Editing an antibody Fv against a bacterial ferredoxin domain protein

The target is a bacterial (2Fe-2S) ferredoxin domain-containing protein: MTNDELKQIAESVGIPKAQRHIFLCCDESKAKCCSPETSREAWEYLKARLDELGLVGAGAILRSKSFCLRICAGGPIAVVYPEGAWYHSCTPPVLERIIQEHLRHGTLVREFLFAVRPLQPQPPEDACEIGGSKPPEGFTEPIK

The starting Fv, with heavy (H:) and light (L:) chains each numbered sequentially, is: VH: EVQLLESGGGLVQPGGSLRLSCAASGFTFNFDSMNWVRQAPGKGLEWVSSINLGSGNTYYADSVKGRFTISRDNSKNTLYLQMNSLRAEDTAVYYCAGGYSDSILAVWGQGTTVTVSS VL: DIQMTQSPSSLSASVGDRVTITCRSSQRISKLLNWYQQKPGKAPKLLIFVASFLRSGVPSRFRGSGSETDFTLTISGLQPEDSATYYCQQAYDNPFTFGGGTKVEIK

Structure prediction before any mutation:
């Protein structure tokens, strides 16, 4: 498998046009956040619905099922990037709201939102000097 | 949008062989599985075989196990069903079907007819 | 294999009627059940997935319900174009088996 072949696959699944990526906890073997059946229903709904709405591939939404997302209650648990929005109780009705409001339109579904953390690295120590100011001392250590 | 078109059906004698093809237009890499489903004249739908497009795992109905082989040619975006040792009860319309879930058949072809008769 | 039993095998009803088709599985399958409509000479088409969710473009007179072992498809206000055979399919485990079908005819 060559890099060019992988790039063609990435284009066909919509990676270059992706605007949001939803990860859904669907661990059928270690169901800590909810029952395996509930997770499976949610995952099957999400896949079918995104396909039906034309959001997969050219429609700019990526979806992945995940093993445990480390939130061991209140499932199914989902997280959507780039916003870093974490949702609880992601049954099909909740997923439909996430699809229509957040995935399509960028509006967070606050009723089921329990955390928001966009993944942004801390700037390197020197990066803050580019704008002519420095961060407060003591908190510029790199994450290890 | 993915469209599916079966071909390769025809009349064959018992004990004979036939190879069905399902050409996919559009991109099926997003499909979780591809399936063959058949329907005997005047009868209901019967699942025949599936292939998981990620793992490559294949599954067969007991009625065809050992006689039929499902396969895929990624370079031609084509699904195949090799049918050997055909019997009269294999007479049916054969559909290919699939979708973005391995268990939800969202896209179906129009079918190809296989007749097994002396 | 999970056996799917549909009833009735056929029914005849008038335009405007409410019809109910049942599907029973030989084991618990959560809500992982699909419904398909097939008109004569045509390929089946998906109507309902995960027991109760309508595919886009399916009229709201179609409703799916049920869980575990007992499922229903209800058509409220039957229309002439609903004359077809309806199949359930369990989506729980391979092989994803179909019910025997229910033929709906318009009187």
């Amino acid at each position: 498998m060559t890099n060019d072949e992988l790039k063609q696959i990435a284009e066909s699944v919509g990676i270059p046009k992706a605007q949001r990526h939803i990860f859904l906890c669907c661990d059928e073997s270690k169901a800590k956040c909810c029952s395996p059946e509930t997770s499976r229903e949610a995952w099957e709904y999400l896949k079918a619905r995104l396909d039906e709405l034309g959001l997969v591939g050219a429609g700019a939404i990526l979806r992945s099922k995940s093993f445990c997302l480390r939130i061991c209650a209140g499932g199914p648990i989902a997280v959507v990037y780039p916003e870093g929005a974490w949702y609880h109780s992601c049954t099909p009705p909740v997923l439909e709201r996430i699809i229509q409001e957040h995935l399509r339109h960028g509006t967070l579904v606050r009723e089921f939102l329990f955390a928001v953390r966009p993944l942004q690295p801390q700037p390197p120590e020197d990066a803050c000097e580019i704008g002519g100011s420095k961060p407060p001392e003591g908190f510029t250590e790199p994450i290890k | 949008e993915v469209q599916l078109l079966e071909s390769g059906g025809g009349l064959v004698q018992p004990g004979g062989s036939l190879r069905l093809s399902c050409a996919a237009s559009g991109f099926t890499f997003n499909f979780d599985s591809m399936n063959w489903v058949r329907q005997a004249p005047g009868k209901g739908l019967e699942w025949v075989s599936s292939i998981n497009l990620g793992s490559g795992n294949t599954y067969y109905a007991d009625s065809v196990k050992g006689r039929f082989t499902i396969s895929r040619d990624n370079s031609k975006n084509t699904l195949y069903l090799q049918m050997n040792s055909l019997r009269a009860e294999d007479t049916a319309v054969y559909y290919c079907a699939g979708g973005y879930s391995d268990s939800i058949l969202a896209v179906w072809g129009q079918g190809t007819t296989v007749t097994v008769s002396s | 294999d999970i056996q799917m039993t549909q009833s009735p095998s056929s029914l005849s009803a008038s335009v405007g009627d409410r019809v109910t088709i049942t599907c029973r599985s030989s084991q618990r399958i959560s809500k992982l059940l699909n419904w398909y409509q097939q008109k004569p000479g045509k390929a089946p088409k998906l109507l309902i997935f995960v027991a109760s969710f309508l595919r886009s473009g399916v009229p709201s007179r179609f409703r799916g319900s049920g869980s575990e072992t007992d499922f229903t498809l209800t058509i409220s206000g039957l229309q002439p174009e609903d004359s077809a055979t309806y199949y359930c399919q369990q989506a729980y485990d391979n092989p994803f088996t179909f019910g025997g079908g229910t033929k709906v005819e318009i009187k």

None of these binders has been made or tested, so all structures and binding effects are predictions.

What does L:V50L do in CDR-L2, where the valine only grazes target E41, E44 and Y45? Predicted binding is about the same, and the parent sequence stays. Leucine rests against target E44 and Y45, but L:S30 and L:K31 lose their hydrogen bonds to target E41, so gain and loss may cancel.

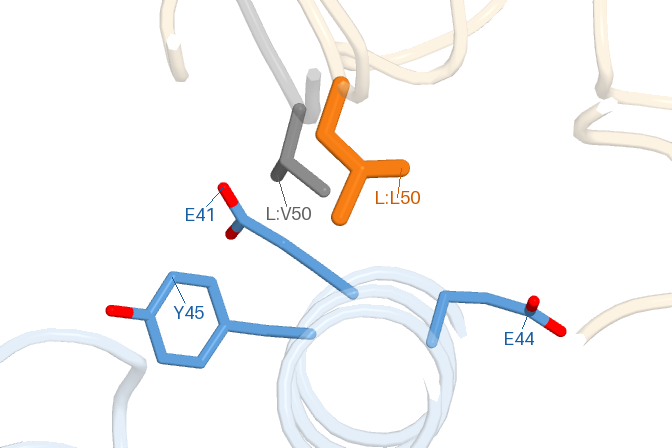
L:V50L, with the old side chain in gray, the new one in orange, and target E41, E44 and Y45 in blue. Each close-up shows one of several predicted models, with close polar atoms joined by dashes; some don't hold up in repeat predictions, and the text doesn't count them.

How does H:Y100H fare, replacing a CDR-H3 tyrosine that lies against target D51? Predicted affinity hardly moves, and the edit is dropped. Histidine hydrogen-bonds to target D51, touches target V56 and makes a backbone hydrogen bond with target R63. These polar bonds may only repay the cost of shedding water.

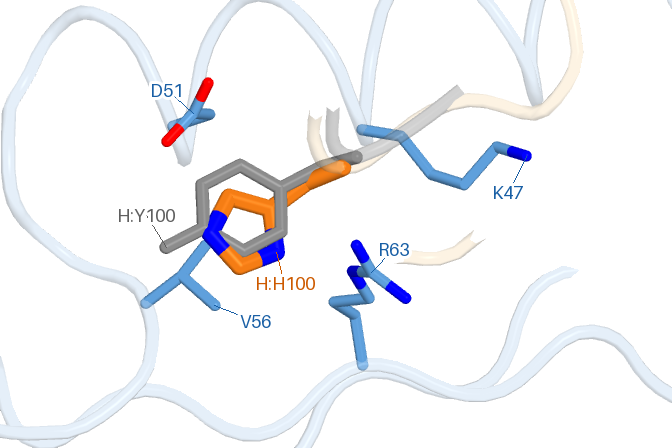
H:Y100H with target K47, D51, V56 and R63.

What if that tyrosine beside target D51 becomes glutamate, in H:Y100E? Predicted binding is far weaker, and the parent sequence stands. The mutant has no reliable modelled pose, but losing the ring and placing an acid beside an aspartate are both plausible causes.

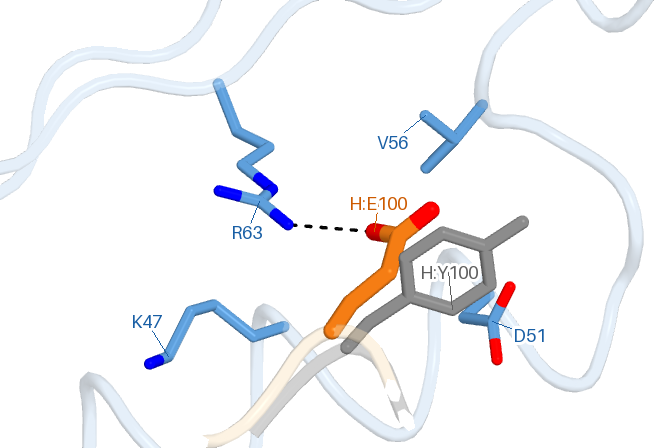
H:Y100E with target K47, D51, V56 and R63.

What comes of pairing H:Y100F with L:S56I? The tyrosine touches target D51, while the CDR-L2 serine meets target E52 through packing and a backbone hydrogen bond. Predicted affinity rises, and this mutant becomes the parent sequence. Phenylalanine covers target K47, A48 and D51, isoleucine keeps the serine's contacts, and L:F49 now reaches target E52. A ring without a hydroxyl may settle better on the helix's nonpolar atoms, though either edit could supply the gain.

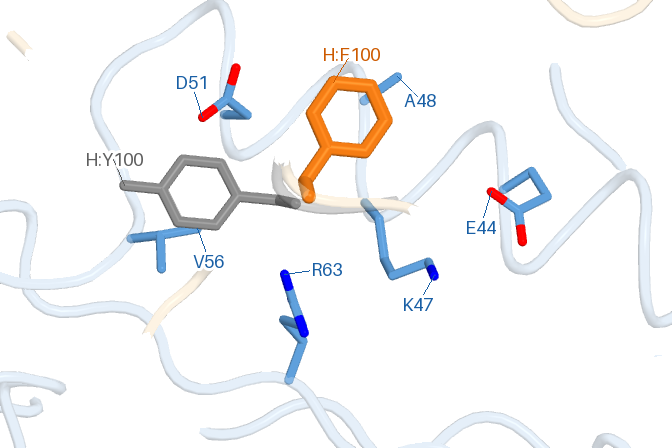
H:Y100F with target K47, A48, D51 and their neighbours.

Does L:R55K matter, given that this CDR-L2 arginine forms salt bridges with target D51 and E52? The mutant is expected to be a weaker binder and is set aside. Lysine only brushes target E52, and H:F100 loses contact with target K47 and A48. Arginine's broad guanidinium group can probably span two acids where lysine's single amine cannot.

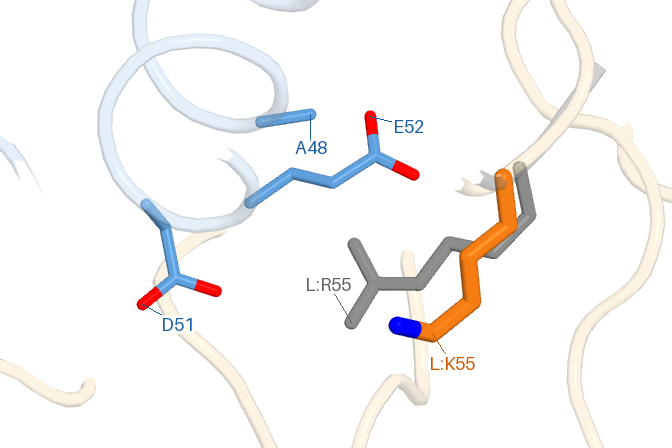
L:R55K with target A48, D51 and E52.

What happens with H:F100L and L:A91E together? The phenylalanine sits on target K47, A48 and D51, and the CDR-L3 alanine's backbone hydrogen-bonds to target R40. Predicted affinity falls steeply, no dependable pose emerges, and neither edit is kept. Leucine may cover the helix poorly, or glutamate may be repelled by the acids around target R40.

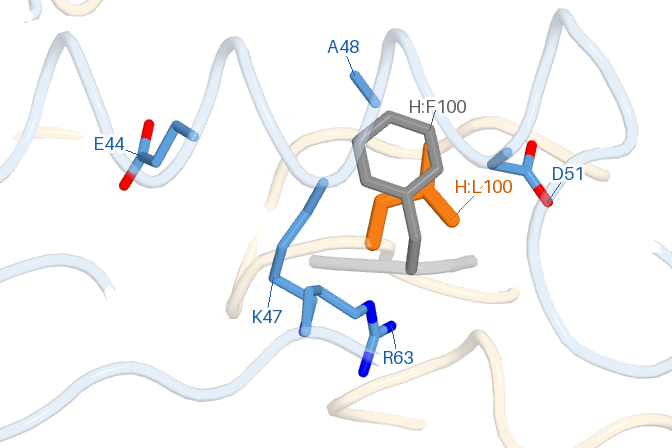
H:F100L with target K47, A48, D51 and their neighbours.

How about L:S30G with L:V50P? The CDR-L1 serine touches target E37 and hydrogen-bonds to target E41, which the valine also contacts. Predicted binding is much weaker, so the parent sequence remains. The binder cannot be placed with confidence, but flexible glycine or rigid proline could distort the loops facing this helix.

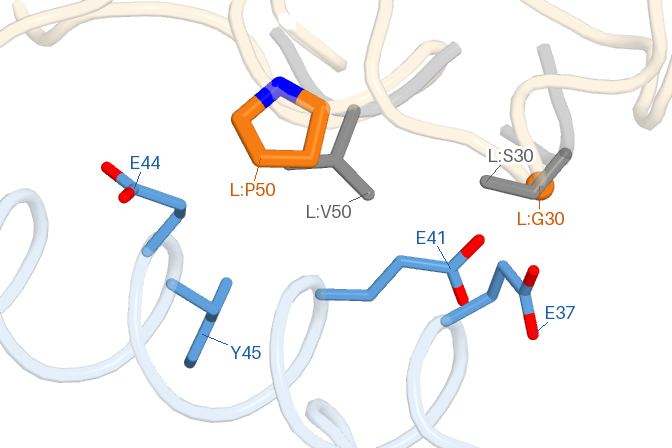
L:V50P and L:S30G with target E37, E41, E44 and Y45.

What follows from L:L32K, at a CDR-L1 leucine lying against target R40 and E41? This mutant is expected to be a far weaker binder and is discarded. There is no trustworthy pose to inspect. Despite the nearby acids, the site probably needs nonpolar packing, and lysine would bring a positive charge close to target R40.

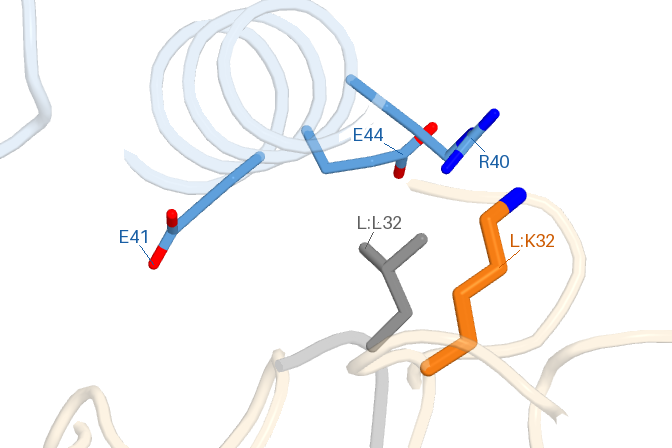
L:L32K with target R40, E41 and E44.

What does L:V50L do when joined by L:Y92H? The valine contacts target E41, and the CDR-L3 tyrosine's backbone hydrogen-bonds to target R40. Predicted binding is stronger, and both edits enter the parent sequence. Histidine retains the backbone bond, while leucine again meets target E44 and Y45 as L:S30 and L:K31 lose their bonds to target E41. Since L:V50L alone is neutral in the starting Fv, the gain may come from histidine or from the combination of edits now present; the contacts do not settle it.

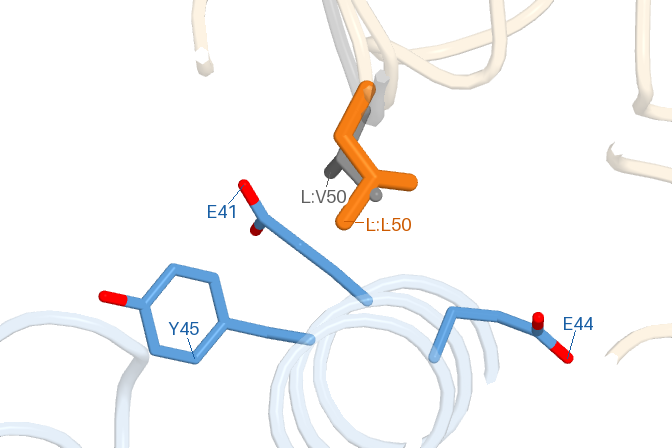
L:V50L with target E41, E44 and Y45.

How does L:L32F turn out, now that this leucine touches only target R40? Predicted affinity rises, and the edit is carried forward. The ring spreads across target E37, R40 and E41, and L:L50 gains contact with target E41. A broad, uncharged face probably suits the carbon stems of these charged side chains, which would also fit the earlier result with lysine.

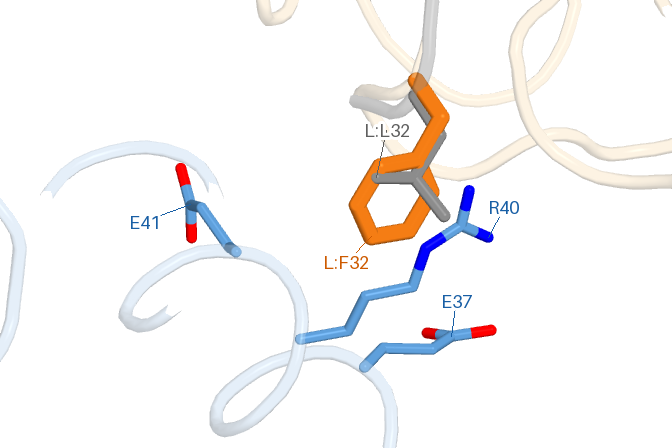
L:L32F with target E37, R40 and E41.

What is the effect of H:S101G plus L:F96P? The CDR-H3 serine hydrogen-bonds to target E44, while the CDR-L3 phenylalanine has no consistent target contact. Predicted binding is weaker, and the pair is dropped. Glycine loses the hydrogen bond, and proline makes no lasting contact either. H:F100 also lets go of target K47, and L:R55 loses its bond to the backbone of target A48. The missing hydroxyl or altered loop shapes could be responsible.

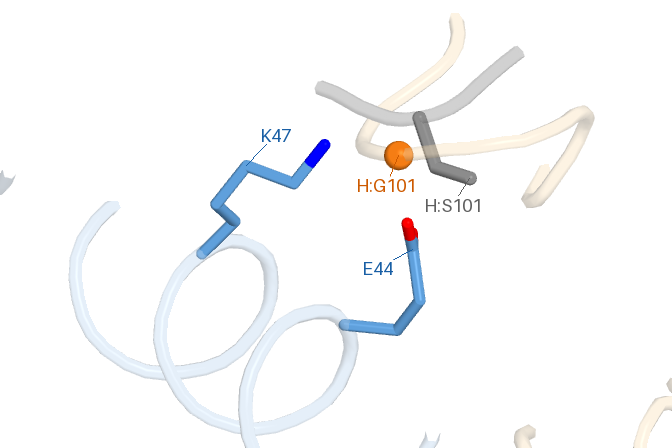
H:S101G with target E44 and K47.

What if H:F100Y is combined with L:F49R? H:F100 covers target K47, A48 and D51, with a backbone hydrogen bond to that lysine, and framework residue L:F49 rests on target A48. Predicted affinity falls sharply, leaving the parent sequence unchanged. Tyrosine touches only target D51. The new arginine keeps the contact with target A48 and forms a salt bridge with target E52, but lies near the target's own R49, while L:R55 loses its bridge to target D51. Repulsion and poorer ring packing may both contribute.

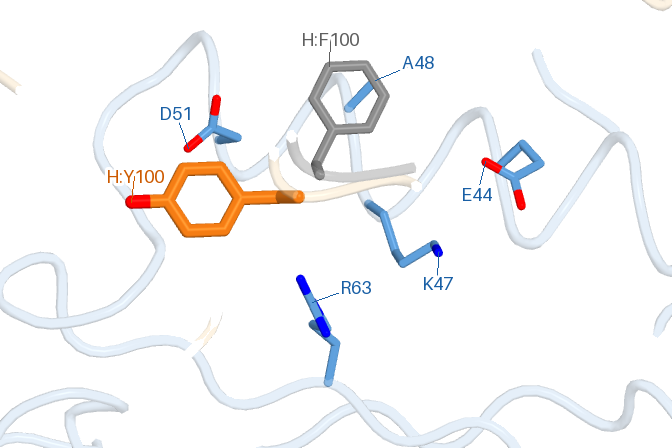
H:F100Y with target K47, A48, D51 and their neighbours.

Does H:F29N make a difference, at a CDR-H1 ring touching target S12 and V13? Predicted binding is essentially unchanged, and the edit is not adopted. Asparagine just skims target S12, while H:S103 gains a hydrogen bond to target R40. That bond may compensate, or the lost packing may be worth little.

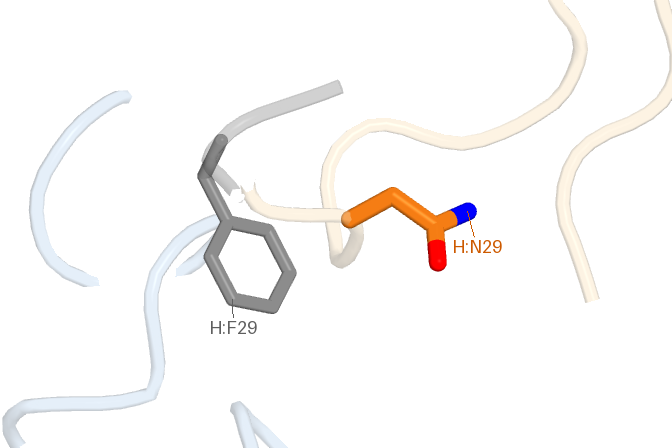
H:F29N, with the old binder laid onto the new pose and no target residue near enough to draw.

What do H:F27E and H:D32E do in CDR-H1, where the phenylalanine touches target S12 and the aspartate forms a salt bridge with target K47? Predicted affinity stays about level, and the parent sequence is retained. H:E27 scarcely reaches target S12. H:E32 keeps the bridge and adds packing against target K47, but approaches the like charge of target E44, so these effects may offset one another.

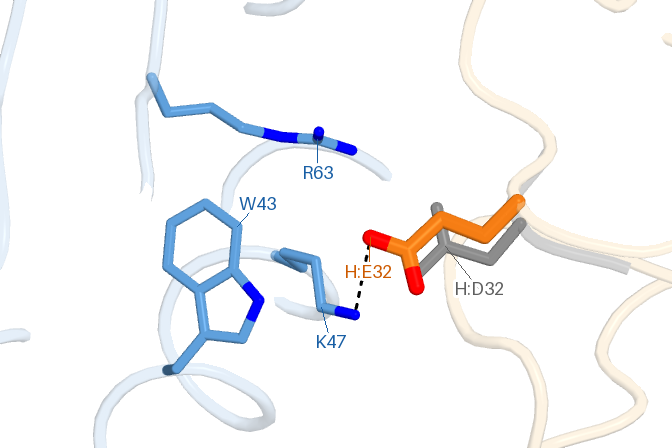
H:D32E with target W43, K47 and R63.

The best design carries H:Y100F, L:L32F, L:V50L, L:S56I and L:Y92H, and is expected to be a far stronger binder than the starting Fv: VH: EVQLLESGGGLVQPGGSLRLSCAASGFTFNFDSMNWVRQAPGKGLEWVSSINLGSGNTYYADSVKGRFTISRDNSKNTLYLQMNSLRAEDTAVYYCAGGFSDSILAVWGQGTTVTVSS VL: DIQMTQSPSSLSASVGDRVTITCRSSQRISKFLNWYQQKPGKAPKLLIFLASFLRIGVPSRFRGSGSETDFTLTISGLQPEDSATYYCQQAHDNPFTFGGGTKVEIK

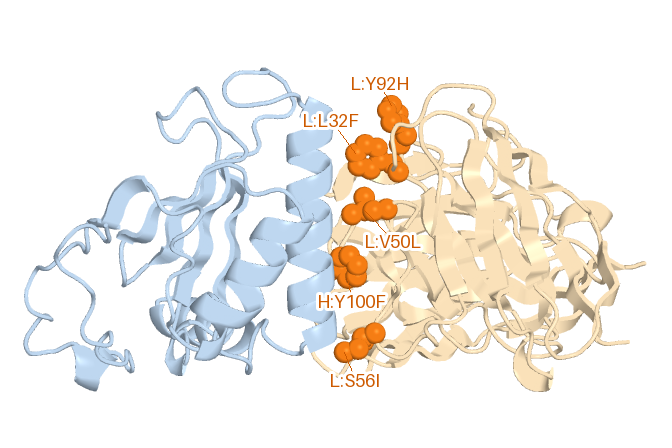
The whole final complex, with the target in pale blue, the binder in pale orange and side chains that differ from the start as orange spheres.

For this target, the predictions favor uncharged side chains laid along its helix from E37 to E52, supported by well-placed polar contacts. The clearest preferences are phenylalanine at L:32, covering target E37, R40 and E41, and arginine at L:55, bridging target D51 and E52. Phenylalanine at H:100, over target K47, A48 and D51, gains its support only from paired edits, as do leucine at L:50, isoleucine at L:56 and histidine at L:92. The best design also keeps serine at H:101 for target E44, an acid at H:32 for target K47, and backbone bonds from L:91 and L:92 to target R40. The rings at H:27 and H:29 appear more replaceable.

The predictions disfavor glutamate at H:100 and lysine at L:32 or L:55. With less certainty about the individual edits, they also argue against arginine at L:49, glutamate at L:91, leucine at H:100, and new glycines or prolines in the contacting loops. Although this helix is rich in acids, neither mutant that adds positive charge improves predicted binding.